# Substitutions in an antibody Fv against the tRNA-binding domain of methionine–tRNA ligase

The target, this domain from Listeria monocytogenes serotype 4b: DFDKIDLRVAEVKQVDKVKKADKLLCFQLDLGEGKLRQVLSGIAEFYQPEELIGKKVIVVSNLKPVKLRGLMSEGMILSGEKDGKLSVIEASSALPNGAKVK

The starting Fv: VH: EVQLVQSGAEVKKPGASVKVSCKASGYSFNSFGFHWVRQAPGQGLEWIGGIQGLFGRAKYRQKFQGRVTMTADTSTSTVYMELSSLRSEDTAVYYCARTVMLGPFFDIDSGEIVWGQGTLVTVSS VL: DVQVTQSPSSLSASVGDRVTITCRSSQSVNSSNVKSYLSWYLHKPGKAPQLLIYEISYRASGVPDRFSGSGSGTDFTLTISSLQPEDFATYYCMQSTRYSATFGQGTKVEIK

Co-folded model of the target and the binder:
Amino acid sequence: DFDKIDLRVAEVKQVDKVKKADKLLCFQLDLGEGKLRQVLSGIAEFYQPEELIGKKVIVVSNLKPVKLRGLMSEGMILSGEKDGKLSVIEASSALPNGAKVK
Amino acid sequence: EVQLVQSGAEVKKPGASVKVSCKASGYSFNSFGFHWVRQAPGQGLEWIGGIQGLFGRAKYRQKFQGRVTMTADTSTSTVYMELSSLRSEDTAVYYCARTVMLGPFFDIDSGEIVWGQGTLVTVSS
Amino acid sequence: DVQVTQSPSSLSASVGDRVTITCRSSQSVNSSNVKSYLSWYLHKPGKAPQLLIYEISYRASGVPDRFSGSGSGTDFTLTISSLQPEDFATYYCMQSTRYSATFGQGTKVEIK
Repeated sequence: DFDKIDLRVAEVKQVDKVKKADKLLCFQLDLGEGKLRQVLSGIAEFYQPEELIGKKVIVVSNLKPVKLRGLMSEGMILSGEKDGKLSVIEASSALPNGAKVK
Repeated sequence: EVQLVQSGAEVKKPGASVKVSCKASGYSFNSFGFHWVRQAPGQGLEWIGGIQGLFGRAKYRQKFQGRVTMTADTSTSTVYMELSSLRSEDTAVYYCARTVMLGPFFDIDSGEIVWGQGTLVTVSS
Repeated sequence: DVQVTQSPSSLSASVGDRVTITCRSSQSVNSSNVKSYLSWYLHKPGKAPQLLIYEISYRASGVPDRFSGSGSGTDFTLTISSLQPEDFATYYCMQSTRYSATFGQGTKVEIK
């Protein structure tokens, strides 16, 4: 049910590689919640961490947390993909962190 | 403790379809992908395809394109695989498997996998 | 489609032996934009497959350290440093991408 999915604008504050998980990056996202939200994403083959800092991305914010490789992930960063090319979906810099996506 | 429970054995005639279910318990369906793997008698393992729990996007091995449909029902935490135009070589044990999603990806090689008990599908005249 | 070939098809071994299984993959003409990975599974009759190694060389949770994976390019190896009674099974490598997966044909490891 799409009406139950809560999409928010988030700013990427920190990105790290994940041990024993060559596919994963670990994000610290600012959704305007007073603390950063940790989210893991399997986009390491498309980005070096430094490329992502400061981007505003779209996050599914209401997923039940899941543990992967000993780390908690509290969301999903949306991406667009066609013909093997992938990019995160970026929001306008004019939108504040935590803005609801309709 | 995670458990995948598959529907029971099926006997089908050539040309028919079969729909196998795989019910996941005890967790959020939306953070996982699901895959189907089969083993015919005397043969090795064969990946059929997979489906993303949250958005229901599916991917299929090319060999099965046009004959397989995978669906997900988030309200019951159940995935389905339907294989049509059955032939005797489709006789196999069909396994469902759950993997943790890697962001938007539901790779079978995510490092964590849970298997159902298998469902025997027999196709005979 | 990717072709994945294991060697040997079968072997006989004793408890305590070092066992090596190799896996060679081909590449699809259209797969150059997508990175491939290789994993190893153990399969016993009547049971579901069990993941041993993911992303070429990382052991899955709960897998004993006698199992190791290595390799690069198209050539990959599973090694069991000291075979135990519970290790007699059929072993499969699997090459995968974000879009597809192909198992090798299997290697049956039997008690001598």

The site combines charged loops with exposed hydrophobic side chains. Initially, the heavy chain (HC) covers target I5, V66, L68 and M76, and its CDR-H3 reaches K23, L24 and G42. The light chain (LC) meets target K20 through K23, E45, R69 and E81.

Binder residues carry HC or LC labels and are numbered sequentially along each chain; unlabeled residues are the target's. All structures are modeled, so every effect on binding is a prediction rather than a measurement. Each design is compared with the baseline, the best design so far.

## Design 1: LC Y to R at position 58, R to N at position 98

This pair leaves predicted binding about the same and is not kept. In CDR-L2, LC R58 replaces the tyrosine's hydrogen bond to D22 with a salt bridge. In CDR-L3, the shorter, neutral LC N98 loses the salt bridge to E45. Gain and loss may cancel.

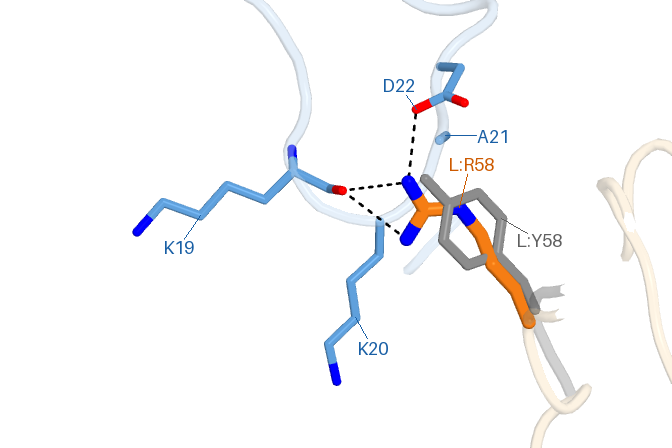
LC Y to R at position 58, with the old side chain gray, the new orange, and target K19 through D22 blue. Throughout, dashed lines are the polar contacts of just the one model drawn; the description keeps to bonds found in a majority of the models.

## Design 2: HC N to L at position 30

The calculation is indifferent to this CDR-H1 leucine, so the baseline stands. HC N30 only grazes L63, whereas HC L30 rests against F2 and L63. Leucine suits these nonpolar neighbors, and the contacts do not explain the lack of benefit.

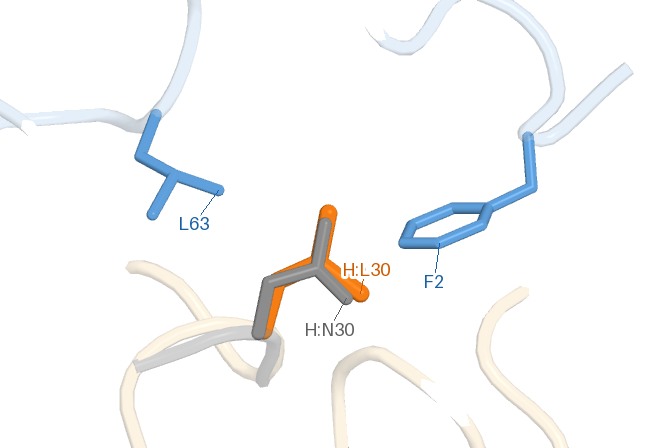
HC N to L at position 30, beside target F2 and L63.

## Design 3: HC Y to D at position 27

Aspartate has little predicted effect and is not adopted. The tyrosine scarcely reaches K64, while HC D27 forms a salt bridge with it. Lost packing elsewhere, including HC F32 against V66, may offset the charge pair.

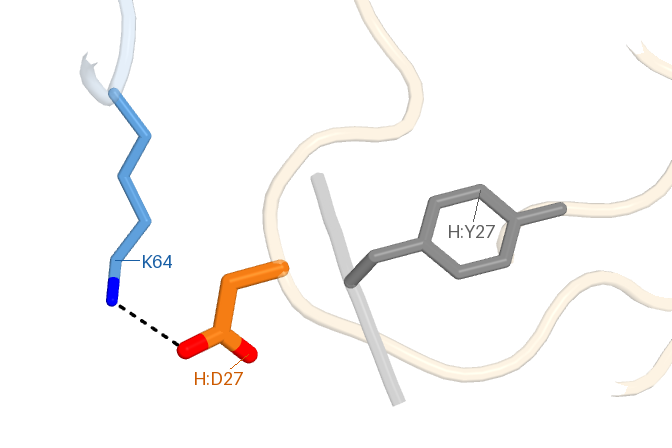
HC Y to D at position 27, beside target K64.

## Design 4: HC S to A at position 31, T to V at position 99; LC K to N at position 35, Y to N at position 58

These substitutions are together neutral in the calculation and are dropped. Packing at HC position 31 shifts from V66 to L63, and HC position 99 still lacks a stable target contact. LC N35 adds a hydrogen bond to E45, while LC N58 bonds to the K20 backbone but gives up D22.

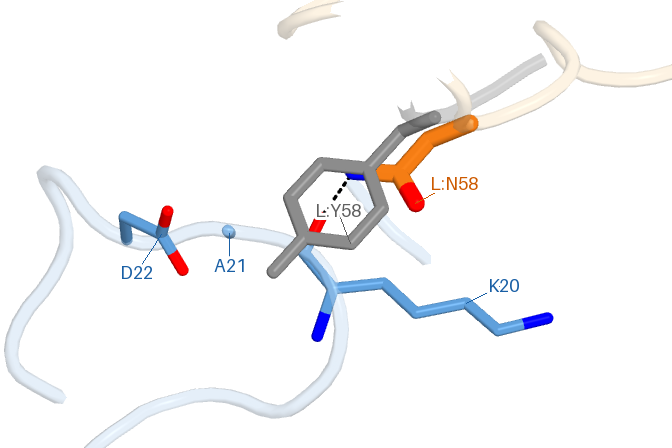
LC Y to N at position 58, near target K20, A21 and D22.

## Design 5: HC F to W at position 55, V to I at position 100

Enlarging both side chains hardly alters predicted binding, and neither is retained. HC W55 in CDR-H2 keeps I5 and adds M76; HC I100 in CDR-H3 keeps L68 and adds V66. HC M101 loses M76, suggesting that the bulk partly redistributes existing packing.

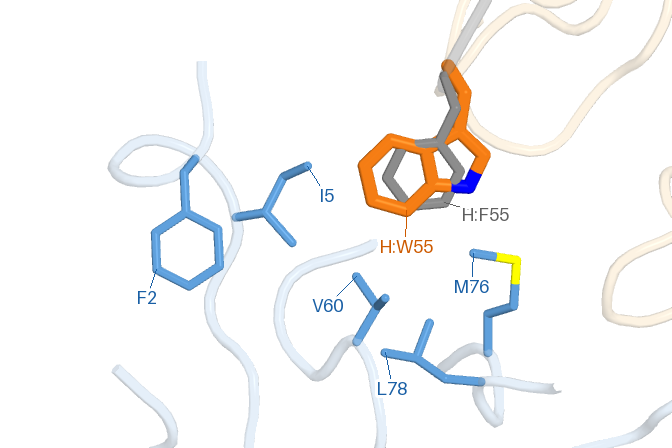
HC F to W at position 55, near target I5, V60 and M76.

## Design 6: HC S to W at position 28, S to M at position 31, F to S at position 105; LC K to R at position 35

The calculation rates this set level with the baseline, which stays. HC W28 still meets K64, HC M31 adds L63, and LC R35 gains hydrogen bonds with D22 and E45. These may compensate for HC S105, which lacks the ring that lay against G42, F46 and L86.

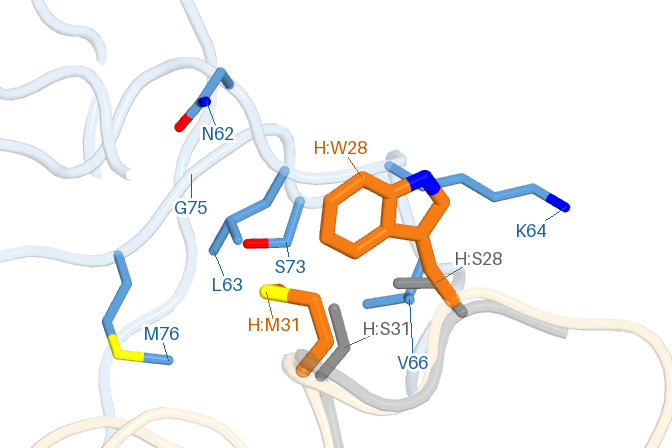
HC S to M at position 31 and S to W at position 28, near target L63, K64 and V66.

## Design 7: HC F to M at position 55; LC V to Y at position 34, Y to D at position 58, Y to H at position 99

This combination is predicted to impair binding severely and is rejected. HC M55 loses I5, LC H99 loses the hydrogen bond to E81, and LC Y34 finds no lasting partner where valine brushed E45. LC D58 leaves K20 and D22 for a salt bridge with R69, possibly repelled by the acidic D22. No single substitution can be blamed.

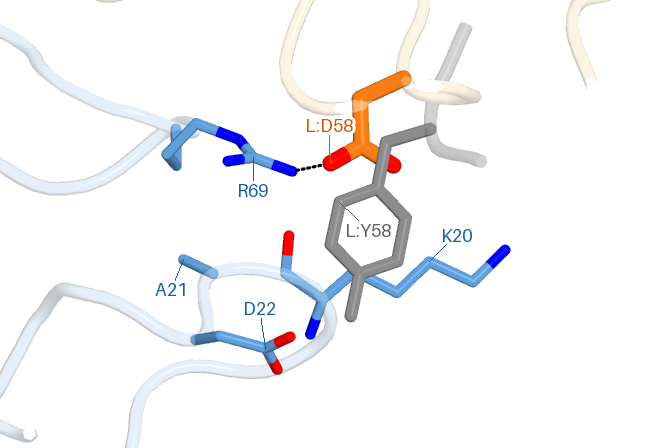
LC Y to D at position 58, near target K20, D22 and R69.

## Design 8: HC G to A at position 111

Alanine in CDR-H3 is predicted to improve binding and enters the baseline. Glycine makes only marginal contact with R69, whereas HC A111 packs against it. Salt bridges appear from HC D109 to K23 and HC E112 to R69, although R69 loses hydrogen bonds with HC S110 and LC Y54. The methyl group may both add contact surface and steady the loop.

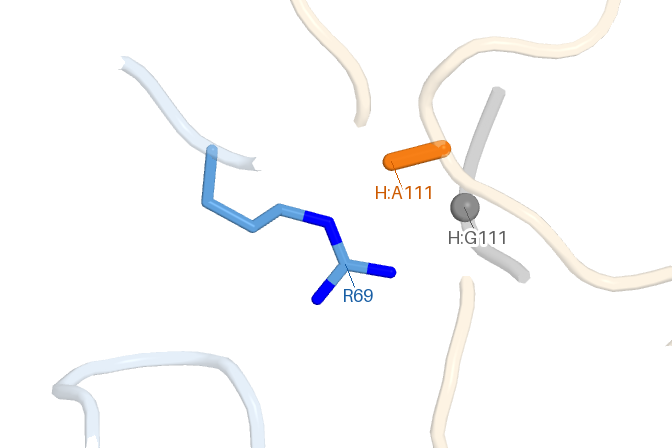
HC G to A at position 111, beside target R69.

## Design 9: HC L to E at position 102

Glutamate is favored by the calculation and carried forward. HC E102 preserves leucine's packing with L24 and L68 and its backbone hydrogen bond to G42, while adding a salt bridge to R69. Its methylene groups plausibly stand in for leucine as the carboxylate supplies the gain.

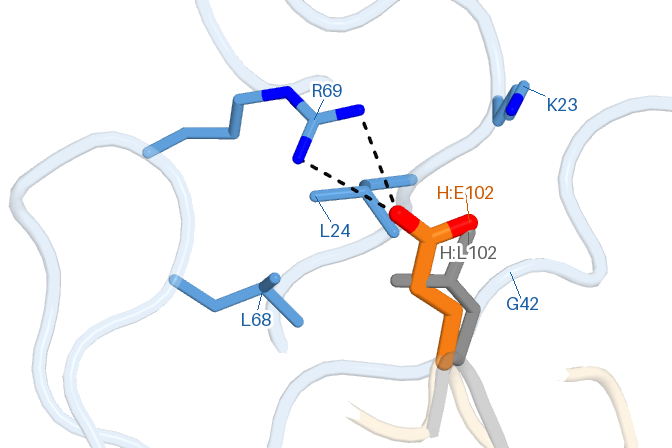
HC L to E at position 102, among target L24, G42, L68 and R69.

## Design 10: HC S to N at position 31, G to V at position 33, G to A at position 53, E to L at position 102

Together these are predicted to improve binding, giving a new baseline. Where serine made only glancing contacts, HC N31 bonds to the K64 backbone and lies against V66. HC V33 and HC A53, like the glycines, have no persistent target contact but may stiffen their loops. HC L102 surrenders the R69 salt bridge and adds L40 and S41. The gain belongs to the set and does not show that leucine surpasses glutamate.

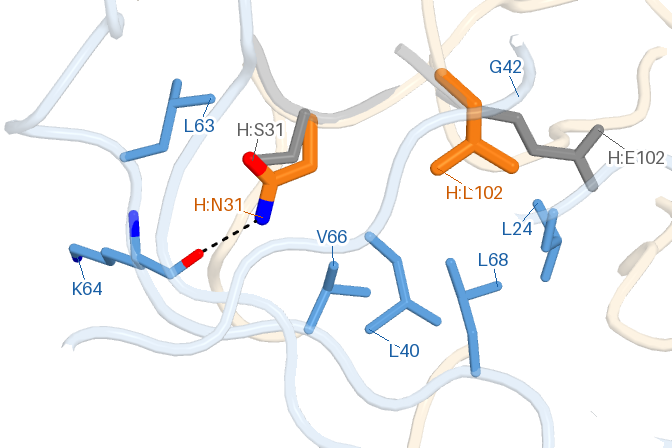
HC E to L at position 102 and S to N at position 31, with target L24, L40, K64 and V66.

## Design 11: HC S to M at position 28; LC R to H at position 98

This pair is disfavored by the calculation and discarded. LC H98, shorter than arginine and mostly uncharged, trades the E45 salt bridge for a hydrogen bond and loses K23 and G42. HC M28 reaches V66, but HC N31 loses V66 and its bond to K64, perhaps through crowding. Either substitution could be responsible.

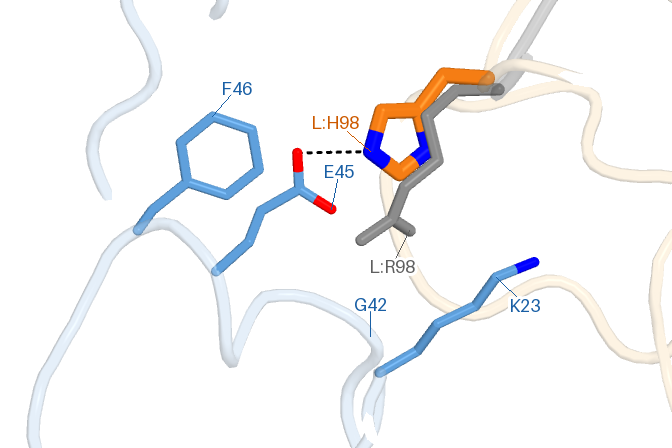
LC R to H at position 98, near target K23, G42 and E45.

## Design 12: HC S to N at position 28, L to T at position 102

The calculation slightly favors this pair, and both join the baseline. HC N28 settles against K64, which serine only skimmed. The smaller, polar HC T102 loses L40 and L68, keeps L24 and the G42 bond, and gains a backbone hydrogen bond with S41. Their separate contributions are unresolved.

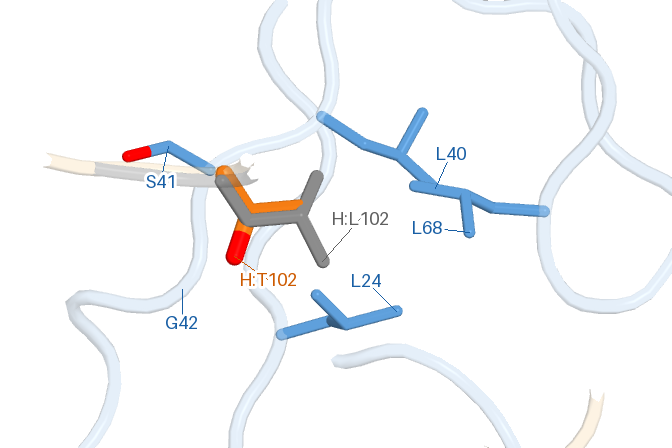
HC L to T at position 102, among target L24, S41 and G42.

## Design 13: HC P to L at position 104

Leucine leaves predicted binding essentially unchanged, so proline stays. HC P104 contacts S79 and L86, whereas HC L104 meets M76, and HC T102 loses its bond to S41. One nonpolar contact appears to replace another.

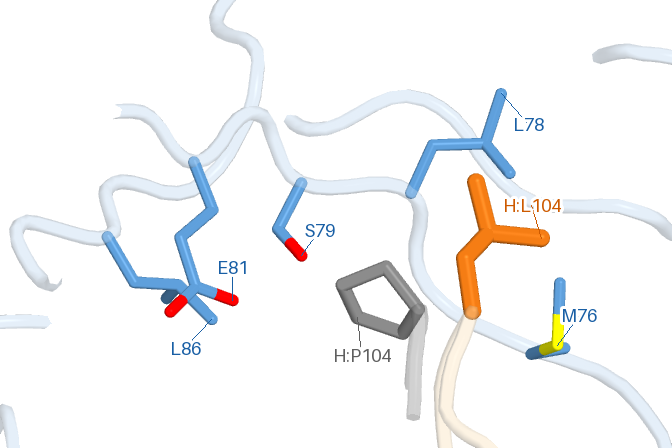
HC P to L at position 104, near target M76, S79 and L86.

## Design 14: HC T to S at position 102

Serine is neither favored nor disfavored by the calculation, and threonine remains. Removing the methyl group costs the L24 contact, but the hydrogen bonds with S41 and G42 persist. Backbone pairing may therefore matter more here than that packing.

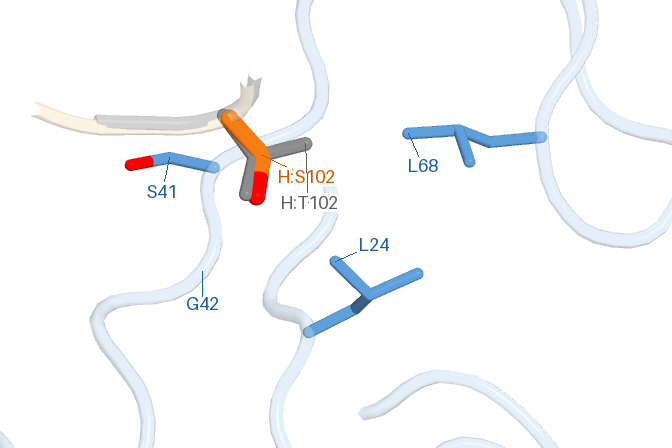
HC T to S at position 102, among target L24, S41 and G42.

## Design 15: HC N to S at position 28, N to A at position 31, M to L at position 101; LC Y to N at position 58

Predicted binding is similar with this set, which is not kept. HC A31 cannot form asparagine's bond to K64, but HC S28 exchanges K64 packing for a possibly compensating bond to the P65 backbone. HC L101 covers M76 as methionine did, and LC N58 holds K20 while losing D22.

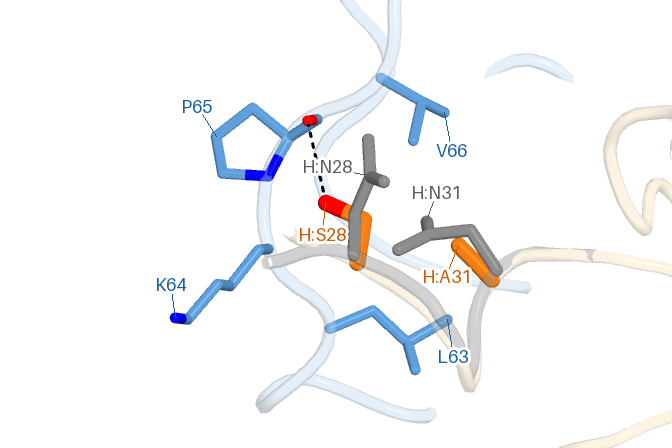
HC N to S at position 28 and N to A at position 31, near target L63 through V66.

## The final design and what the predictions favor

Design 12 is the best overall: VH: EVQLVQSGAEVKKPGASVKVSCKASGYNFNNFVFHWVRQAPGQGLEWIGGIQALFGRAKYRQKFQGRVTMTADTSTSTVYMELSSLRSEDTAVYYCARTVMTGPFFDIDSAEIVWGQGTLVTVSS VL: DVQVTQSPSSLSASVGDRVTITCRSSQSVNSSNVKSYLSWYLHKPGKAPQLLIYEISYRASGVPDRFSGSGSGTDFTLTISSLQPEDFATYYCMQSTRYSATFGQGTKVEIK

It carries HC N28, N31, V33, A53, T102 and A111 with the original LC. It is predicted to bind far better than the starting Fv, and its interface is modeled with confidence.

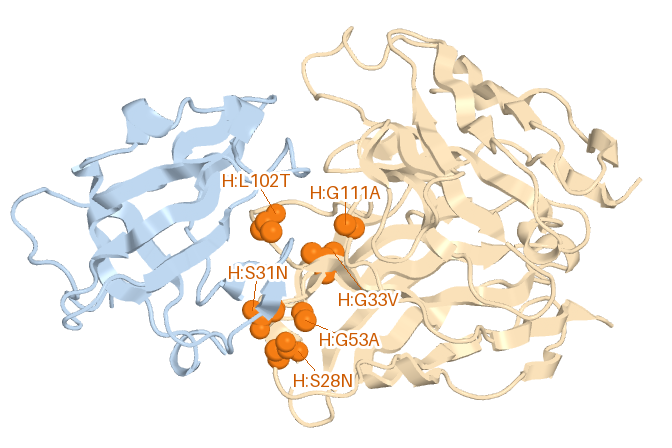
The final complex, with the target pale blue, the binder pale orange, and side chains that differ from the start as orange spheres.

The predictions favor a CDR-H3 that pairs with the G42 backbone through HC position 102. Leucine, glutamate, threonine and serine all preserve that bond, and glutamate improves on leucine when tested alone. Acidic HC D107, D109 and E112 complement target K23 and R69, and alanine is preferred to glycine at HC position 111.

Nonpolar side chains at HC positions 54, 55, 100, 101, 104 and 105 cover target I5, V66, L68, M76 and L86, although the larger replacements tried bring no predicted gain. Asparagines at HC positions 28 and 31 suit the K64 region, with support only from combined substitutions.

On the LC, the predictions favor keeping tyrosine at positions 58 and 99 and arginine at position 98, though some replacements are tolerated. They argue against combinations that weaken both chains' contacts at once, especially placing an acid near D22 while giving up I5 and E81.